# Redesigning a minibinder against a Nostocales DUF5615 protein

The target was a DUF5615 domain-containing protein from Nostocales.

Target sequence: MSERIRFHLDENVDPAIALGLRRYGIDVTTTNDVKLRTKSDEVQLAFIQETQRVLFTQDTDFLIIASSRLDHPGITYCRKGTRSIGEIIQTLVLIYEVMTPEEMVGHVEFL

Starting binder: MTKKEKFEKLIELGKNMDPNNPEDIEKFKELLREALKGVKSLDPKQVDKVVDFFVEDMDPSDPRVEEVLKGVLKV

The predicted pose of the binder on its target:
């Protein structure tokens, strides 16, 4: 139970966010990094579930699908156009600092 | 009223909403805030953001509201 949050970023998320999180020493994958771009939502969700990564998405449709499992590893959501890249990085770092992976299970955090 | 009863009323309000009637929107928002206060893991800032999500990012009449709302309310 001493594990730290690991993130997965949805395919349309600005890559600068992954870079910023990695500079803080956070384990981050993106859909492009794992070659899941163009794969079905189910394949992407299976990856997230198998790797136990907290999803970051700005896509309402993907949030709805990902949240359908009661035991999803956690979801963070930010409406497009409401926060700068720097603000998103800062908030995700804060979540990383104050939340455990166990606390994120089944939880949706709205930025 | 129990959390489950509030959930069922929210679904009904969303389905019957007149999108041009701000009173319908406000009734939905008020009941949603009340239901979310019963969720221990949500602080006041999260309550406001959840309300905005269902009203602005989704549409209360969207048939997918029930599934997302069930997860958020833990019903």
């Amino acid at each position: 139970m001493s594990e730290r949050i690991r993130f997965h970023l949805d395919e349309n998320v600005d890559p600068a966010i992954a870079l910023g999180l990695r500079r803080y020493g956070i384990d981050v994958t993106t859909t492009n990094d794992v070659k899941l771009r163009t794969k079905s939502d189910e394949v992407q969700l299976a990856f997230i579930q198998e790797t136990q990564r907290v999803l970051f998405t700005q896509d309402t449709d993907f949030l709805i699908i990902a949240s359908s499992r009661l035991d999803h590893p956690g979801i963070t959501y930010c409406r497009k156009g409401t926060r700068s890249i720097g603000e998103i990085i800062q908030t995700l770092v804060l979540i990383y600092e104050v939340m455990t992976p166990e606390e994120m299970v089944g939880h949706v955090e709205f930025l | 009223m129990t959390k489950k009863e509030k959930f069922e009323k929210l679904i009904e309000l969303g389905k019957n909403m007149d999108p041009n009637n701000p009173e319908d929107i406000e009734k939905f928002k008020e009941l949603l805030r009340e239901a979310l206060k019963g969720v221990k893991s949500l602080d006041p800032k999260q309550v406001d953001k959840v309300v905005d999500f269902f009203v602005e990012d989704m549409d209360p009449s969207d048939p997918r509201v029930e599934e997302v709302l069930k997860g958020v309310l833990k019903v």

Every structure and binding outcome here was predicted from a modeled interface, not measured.

## F53I, D57E and R64W

The first mutant made three replacements in the binder. F53 had rested against the target's T60, L63, Y77 and F110. D57 had formed a hydrogen bond with target Y77 and a salt bridge with R79, while R64 had paired with target D61.

The variant was predicted to be far less able to bind than the starting design, which remained the current lead. It had no reliable modeled placement, so the damage could not be traced to particular contacts.

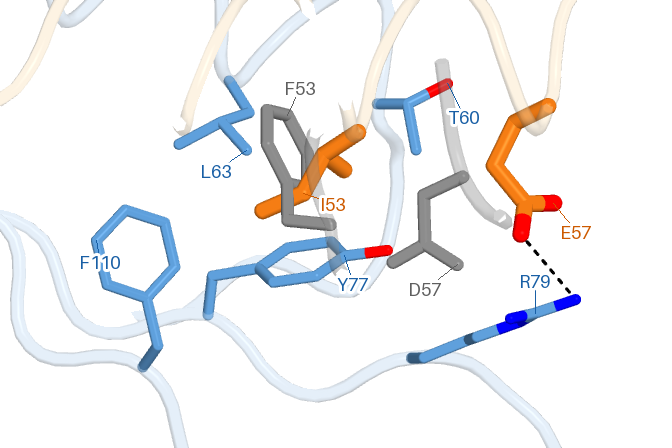
F53I and D57E near target T60, L63, Y77, R79 and F110, with old side chains gray, new ones orange and target residues blue. Only one of the repeated predictions is pictured each time, with dashes for its possible hydrogen bonds; the discussion ignores those that don't recur across predictions.

## Q46I, F53W and R64H

Binder Q46 had hydrogen-bonded to the target's E109 and the backbone of F110. F53 had occupied the patch around target Y77, and R64 had touched target D61 and I64.

According to the structural model, these replacements sharply decreased binding, and no dependable pose emerged. Lost polar contacts or an oversized tryptophan could have contributed.

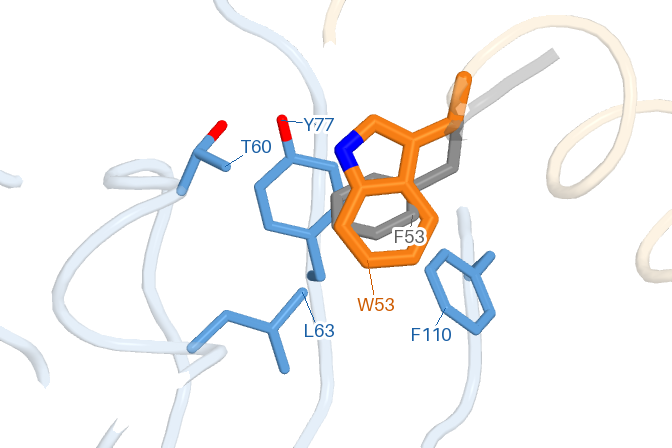
F53W overlaid on the earlier pose, with target T60, L63, Y77 and F110.

## V50A

V50, in the binder's third helix, had leaned on target F110. Its replacement improved predicted binding, and the mutant became the current lead.

Alanine still touched F110, so the contacts alone did not explain the gain. Perhaps a smaller side chain let the helix settle more comfortably against the ring.

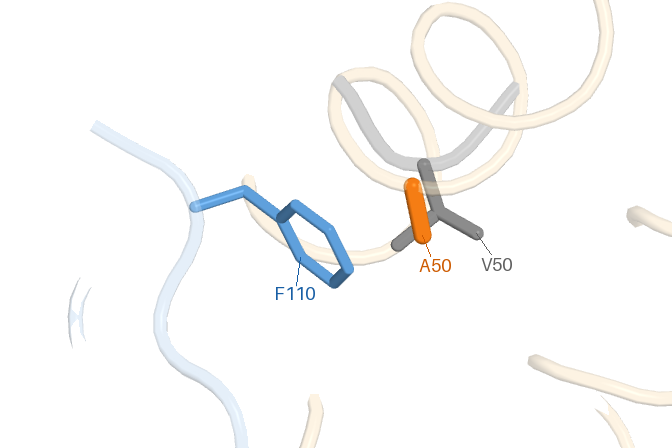
V50A beside target F110.

## Q46N and K74G

Consider Q46N, which shortened the amide bonded to target E109 and F110, together with K74G, which removed a loop lysine bonded to the backbone of target G106. The pair left predicted binding about the same and was not kept.

N46 preserved the hydrogen bonds, while G74 made no lasting contact. The shorter amide seemed adequate and the lysine dispensable, although opposing effects could have canceled.

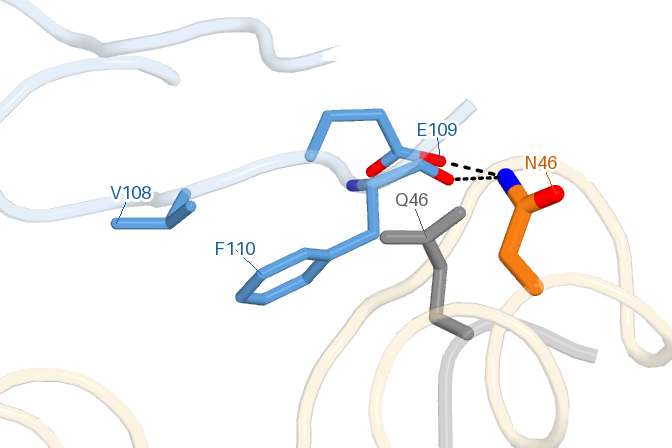
Q46N with target V108, E109 and F110.

## Q46I

Q46I, this time alone, put a hydrocarbon in place of the binder's amide at target E109 and F110. The computed verdict was unfavorable.

Isoleucine still lay against both residues, but its side chain could not hydrogen-bond to either. New contacts from binder S41 and L42 apparently did not compensate, suggesting that position 46 needed polar bonds as well as a good fit.

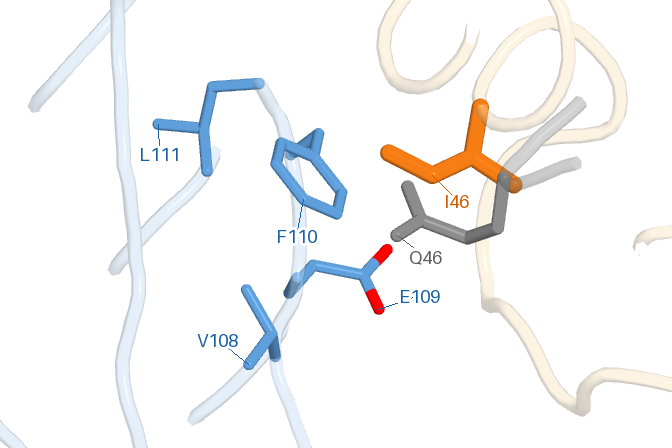
Q46I alongside target V108, E109, F110 and L111.

## L42F and Q46N

Binder loop residue L42 had only grazed target H107 and V108, while Q46 had bonded to target E109 and F110. The double mutant was expected to associate more readily and became the current lead.

F42 reached the target's L94, I95, V98 and E109, and N46 kept the amide's hydrogen bonds. Covering that largely hydrophobic patch may have helped, but neither replacement was tested alone.

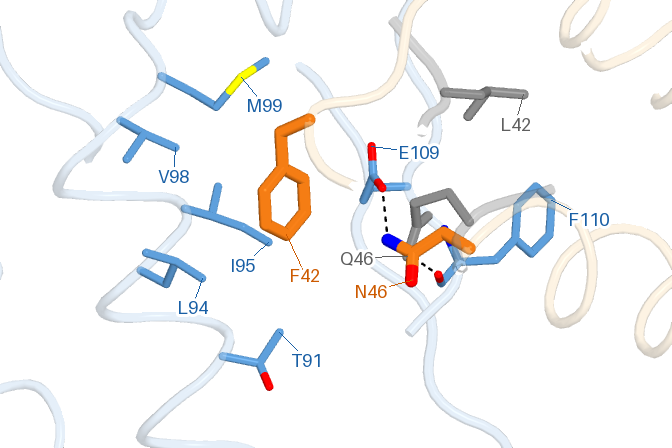
L42F and Q46N near target L94, I95, V98, E109 and F110, with the old binder overlaid on the new pose.

## N46D

N46D put a charge on the binder residue that had hydrogen-bonded to target E109 and the F110 backbone. The variant was predicted to leave the binder less able to bind.

Those bonds disappeared, and the aspartate sat near the negatively charged E109. Since asparagine and aspartate are almost the same size, repulsion and the loss of a hydrogen-bond donor were the likely causes.

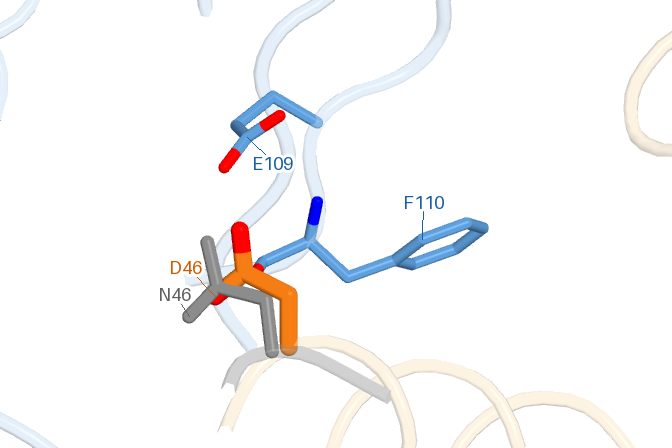
N46D beside target E109 and F110.

## K49V, F53V and E56R

In the binder's third helix, K49 had touched target F110 and L111, F53 had filled the patch around target Y77, and E56 had paired with target R79. According to the model, replacing all three greatly decreased binding.

No trustworthy pose was found. Valine may have been too small to stand in for the ring at 53, and arginine at 56 may have repelled R79.

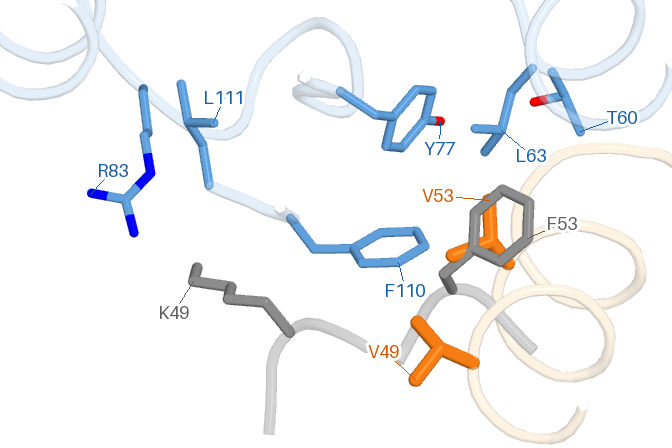
F53V and K49V with target T60, L63, Y77, R83, F110 and L111.

## K40H and E56W

Binder K40 and E56 had formed salt bridges with target E103 and R79, respectively. Their replacements severely impaired predicted binding.

H40 found no steady partner, W56 only brushed R79, and binder S41 lost its hydrogen bond to target E109. Giving up both charge pairs with little in return probably hurt.

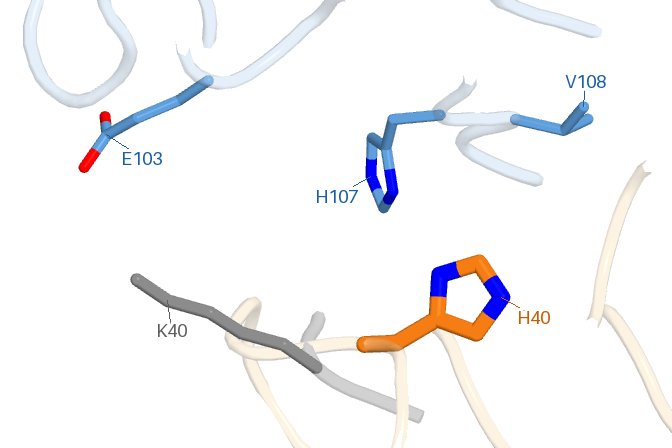
K40H near target E103, H107 and V108.

## F42M, E56W and D57E

Binder F42 had covered the target's L94, I95 and V98, while E56 and D57 had both paired with target R79. In the model, this combination made binding far worse.

The pose shifted, with M42 lying against target H107 and W56 out of steady contact. E57 kept the hydrogen bond to target Y77 but not the salt bridge. Lost charge pairing at R79 was one plausible cause among several.

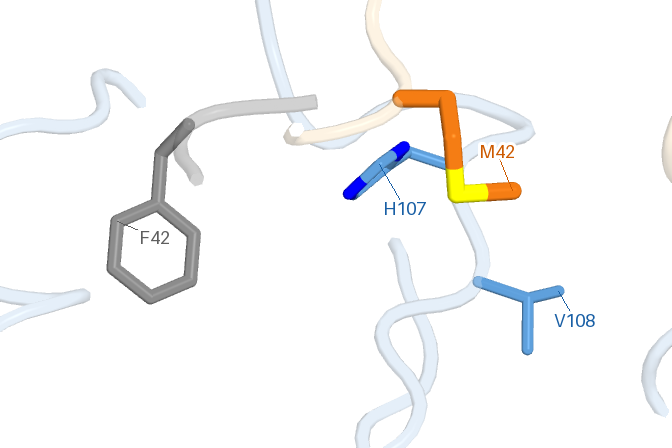
F42M near target H107 and V108, with the old binder overlaid on the new pose.

## F42N and K49Y

This mutant replaced the binder's F42, on the hydrophobic patch, and K49, which had touched target F110 and L111 close to the positive R83. The predicted effect was unfavorable.

N42 retained only target L94, while Y49 met target T82, R83 and L111. Farther away, binder D57 lost its hold on target Y77, and R64 its salt bridge to target D61. Those losses may have outweighed the new contacts around R83.

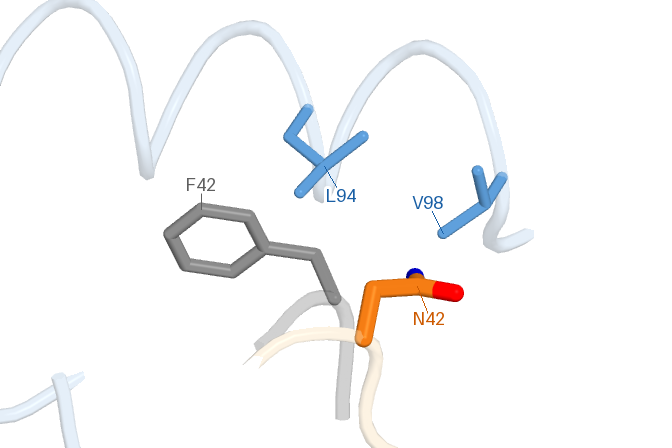
F42N near target L94 and V98, with the old binder overlaid on the new pose.

## E67I and G71S

In the binder's fourth helix, E67 had scarcely reached target S68, and G71 had just skimmed target G106. The mutant was expected to associate more readily, and both replacements were carried forward.

I67 nestled against target I64 and S68. S71 hydrogen-bonded to target H72 and the backbone of S67. Bringing two nearly idle positions into the interface probably helped, though their shares could not be separated.

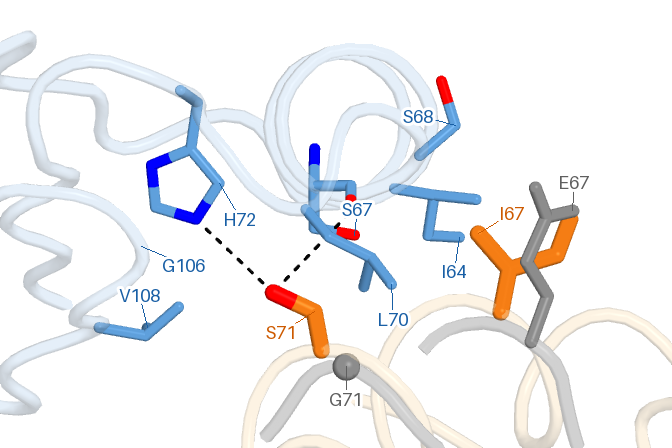
G71S and E67I with target I64, S67, S68 and H72.

## F42K, E56K and S71G

In the current lead, F42 had touched target I95, V98 and E109, E56 had paired with target R79, and S71 had bonded to target S67 and H72. The variant was computed to be less able to bind.

K42 gained a salt bridge to target E103, but K56 placed a positive charge beside R79, and G71 made only glancing contact. Either of the last two changes could have offset the new bridge.

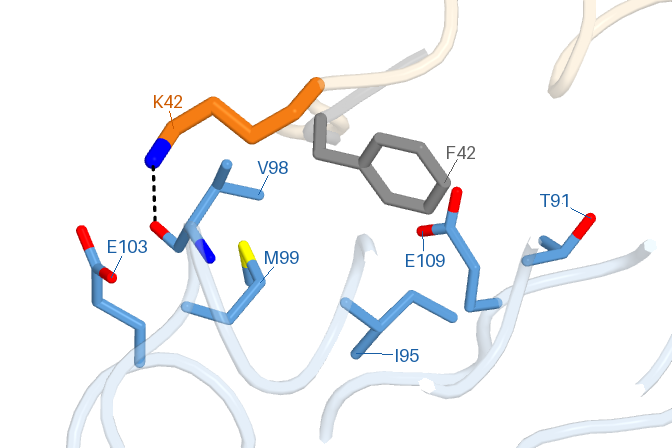
F42K among target I95, V98, M99, E103 and E109.

## D43S, K49N and E56T

Binder D43 had lightly touched target E109, K49 had lain on target F110 and L111 near R83, and E56 had paired with target R79. According to the model, the replacements increased binding, making this mutant the current lead.

The backbone of S43 hydrogen-bonded to E109, and N49 bonded to the backbones of F110 and L111. T56 rested against R79 while binder D52 took over the salt bridge. The set plausibly eased repulsion near E109 and R83 while keeping R79 paired.

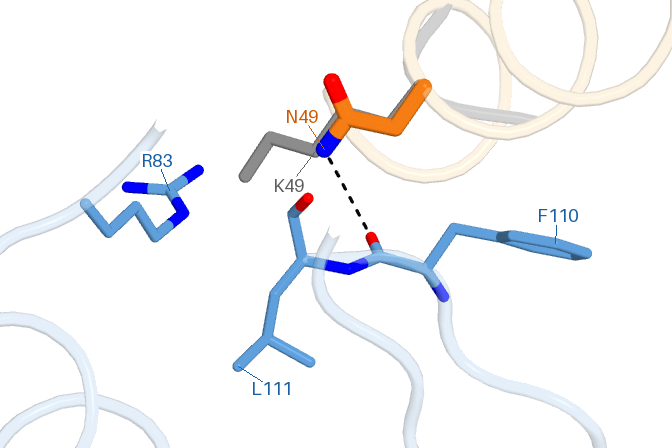
K49N with target R83, F110 and L111.

## T56Y and R64H

Binder T56 had rested on target R79, while R64 had paired with target D61 and touched I64. Replacing both strongly impaired predicted binding.

H64 kept the I64 contact but lost the salt bridge, as might be expected of a shorter, mostly neutral side chain. Y56 hardly reached R79, and binder D52 lost its bridge to that arginine. The broken charge pairs offered a likely explanation.

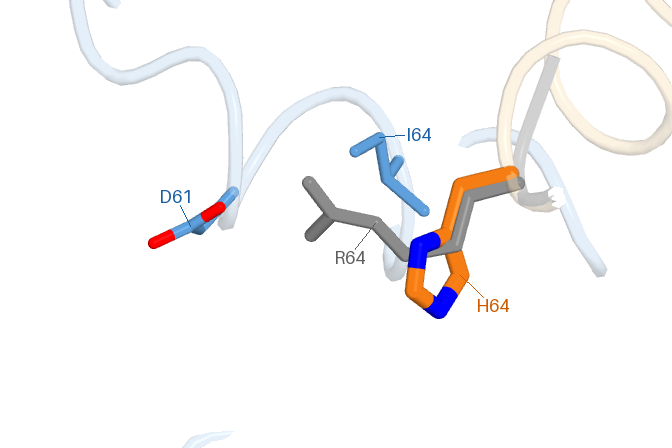
R64H beside target D61 and I64.

## S41G and S71A

Consider the replacement of two binder serines: S41 had grazed target H107 and E109, and S71 had touched target S67 and hydrogen-bonded to H72. Predicted binding improved, and the mutant became the current lead.

A71 kept the S67 contact without the hydrogen bond, and G41 stayed marginal. Binder F42 left the hydrophobic patch for target H107, while N46 gained bonds to target E109 and the V108 backbone. Glycine may have let the loop rearrange, though neither replacement was isolated. The hydroxyl at 71 and the earlier seat of F42 both appeared dispensable.

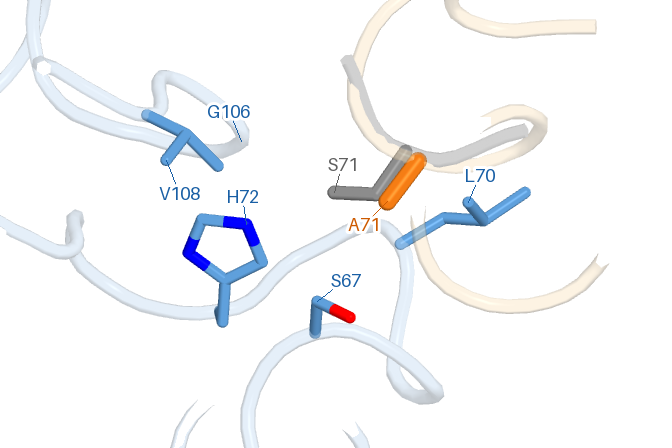
S71A with target S67, L70, H72, G106 and V108.

## A50W, T56E and K74Q

Binder A50 had sat against target F110, T56 against target R79, and K74 at the fringe of target V105 and G106. The computed call on this mutant was strongly unfavorable.

W50 touched target V108 and F110, E56 paired with R79, and Q74 stayed peripheral. However, binder N46 lost its bonds to V108 and E109. The bulky tryptophan may have wedged the binder away from that target strand.

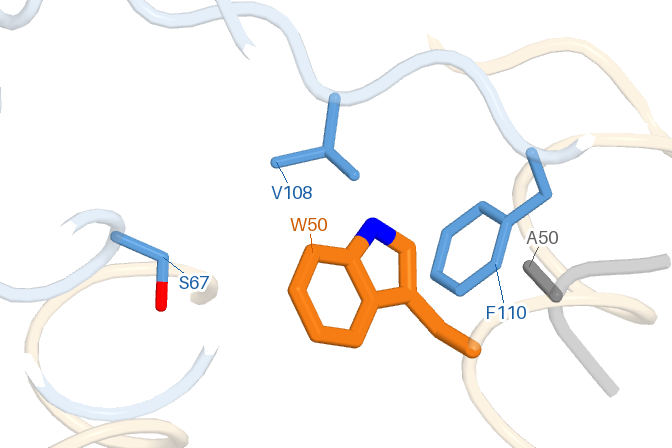
A50W near target S67, V108 and F110.

## A50M and M58F

These replacements enlarged binder A50, which had touched target F110, and loop residue M58, which had touched target I64. The mutant was expected to associate far less readily than the current lead.

M50 still met F110 and F58 additionally reached target T60, but binder N46 and V72 lost contacts with target V108. Crowding at position 50 would fit the valine and tryptophan results, although F58 could also have been responsible.

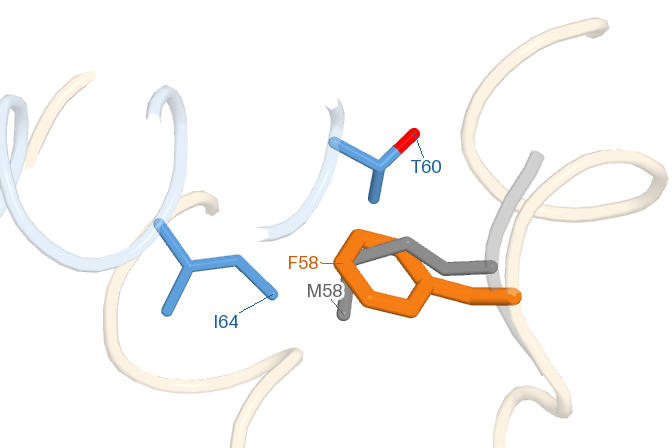
M58F beside target T60 and I64.

## D52E and F53Y

Binder D52 had paired with target R79, and F53 had fitted among target T60, L63, Y77 and F110. The variant was predicted to be less able to bind and was not kept.

Y53 retained the same neighbors, whereas the longer E52 had no stable contact. The lost salt bridge could explain the decline, as could the cost of burying tyrosine's hydroxyl.

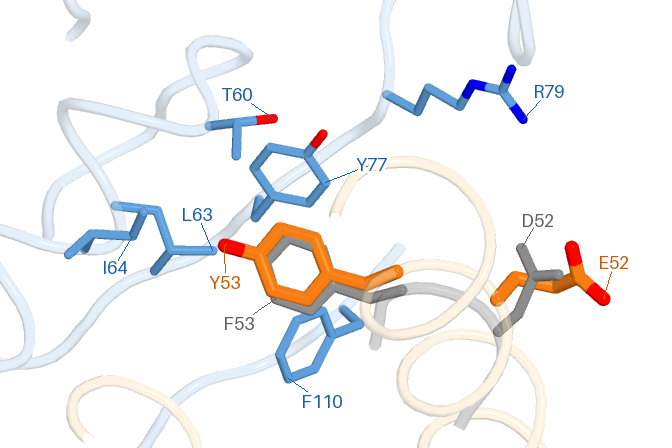
F53Y and D52E with target T60, L63, Y77, R79 and F110.

## The final design and what the target wants

The best design carried S41G, L42F, D43S, Q46N, K49N, V50A, E56T, E67I and G71A. It had a confidently modeled interface and far better predicted binding than the start.

Final binder: MTKKEKFEKLIELGKNMDPNNPEDIEKFKELLREALKGVKGFSPKNVDNAVDFFVTDMDPSDPRVEIVLKAVLKV

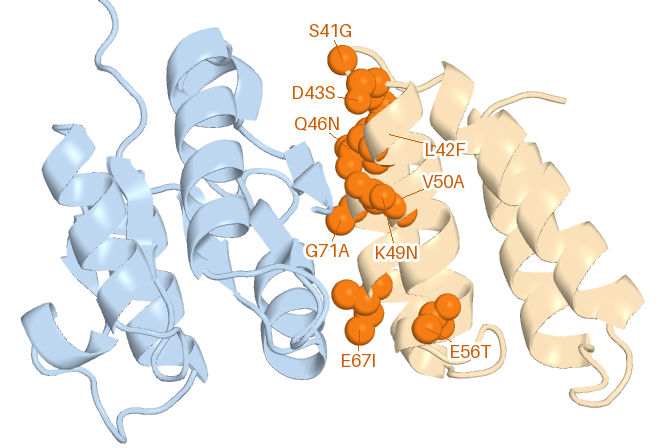
The final complex, with the target pale blue, the binder pale orange and side chains that differ from the start as orange spheres.

Along the target's V108 to L111 stretch, the predictions favored short, neutral amides at binder positions 46 and 49 to bond with the backbone, a small alanine at 50 against F110, and phenylalanine at 42 nearby. They also favored keeping binder F53 among target T60, L63, Y77 and F110, although it was never replaced alone.

The favored charge pattern put binder aspartates at 52 and 57 against target R79, with a compact threonine at 56, and binder R64 against target D61. Hydrophobic binder residues completed the interface: M58, I67 and V68 around target I64, A71 on target S67, and V72 on target V108 and F110.

The predictions argued most directly against an acidic or purely hydrophobic side chain at binder position 46. With less certainty, since those replacements came in groups, they disfavored bulk at 50, aromatic or positive residues at 56, and giving up a salt bridge to target R79 or D61 without another to take its place.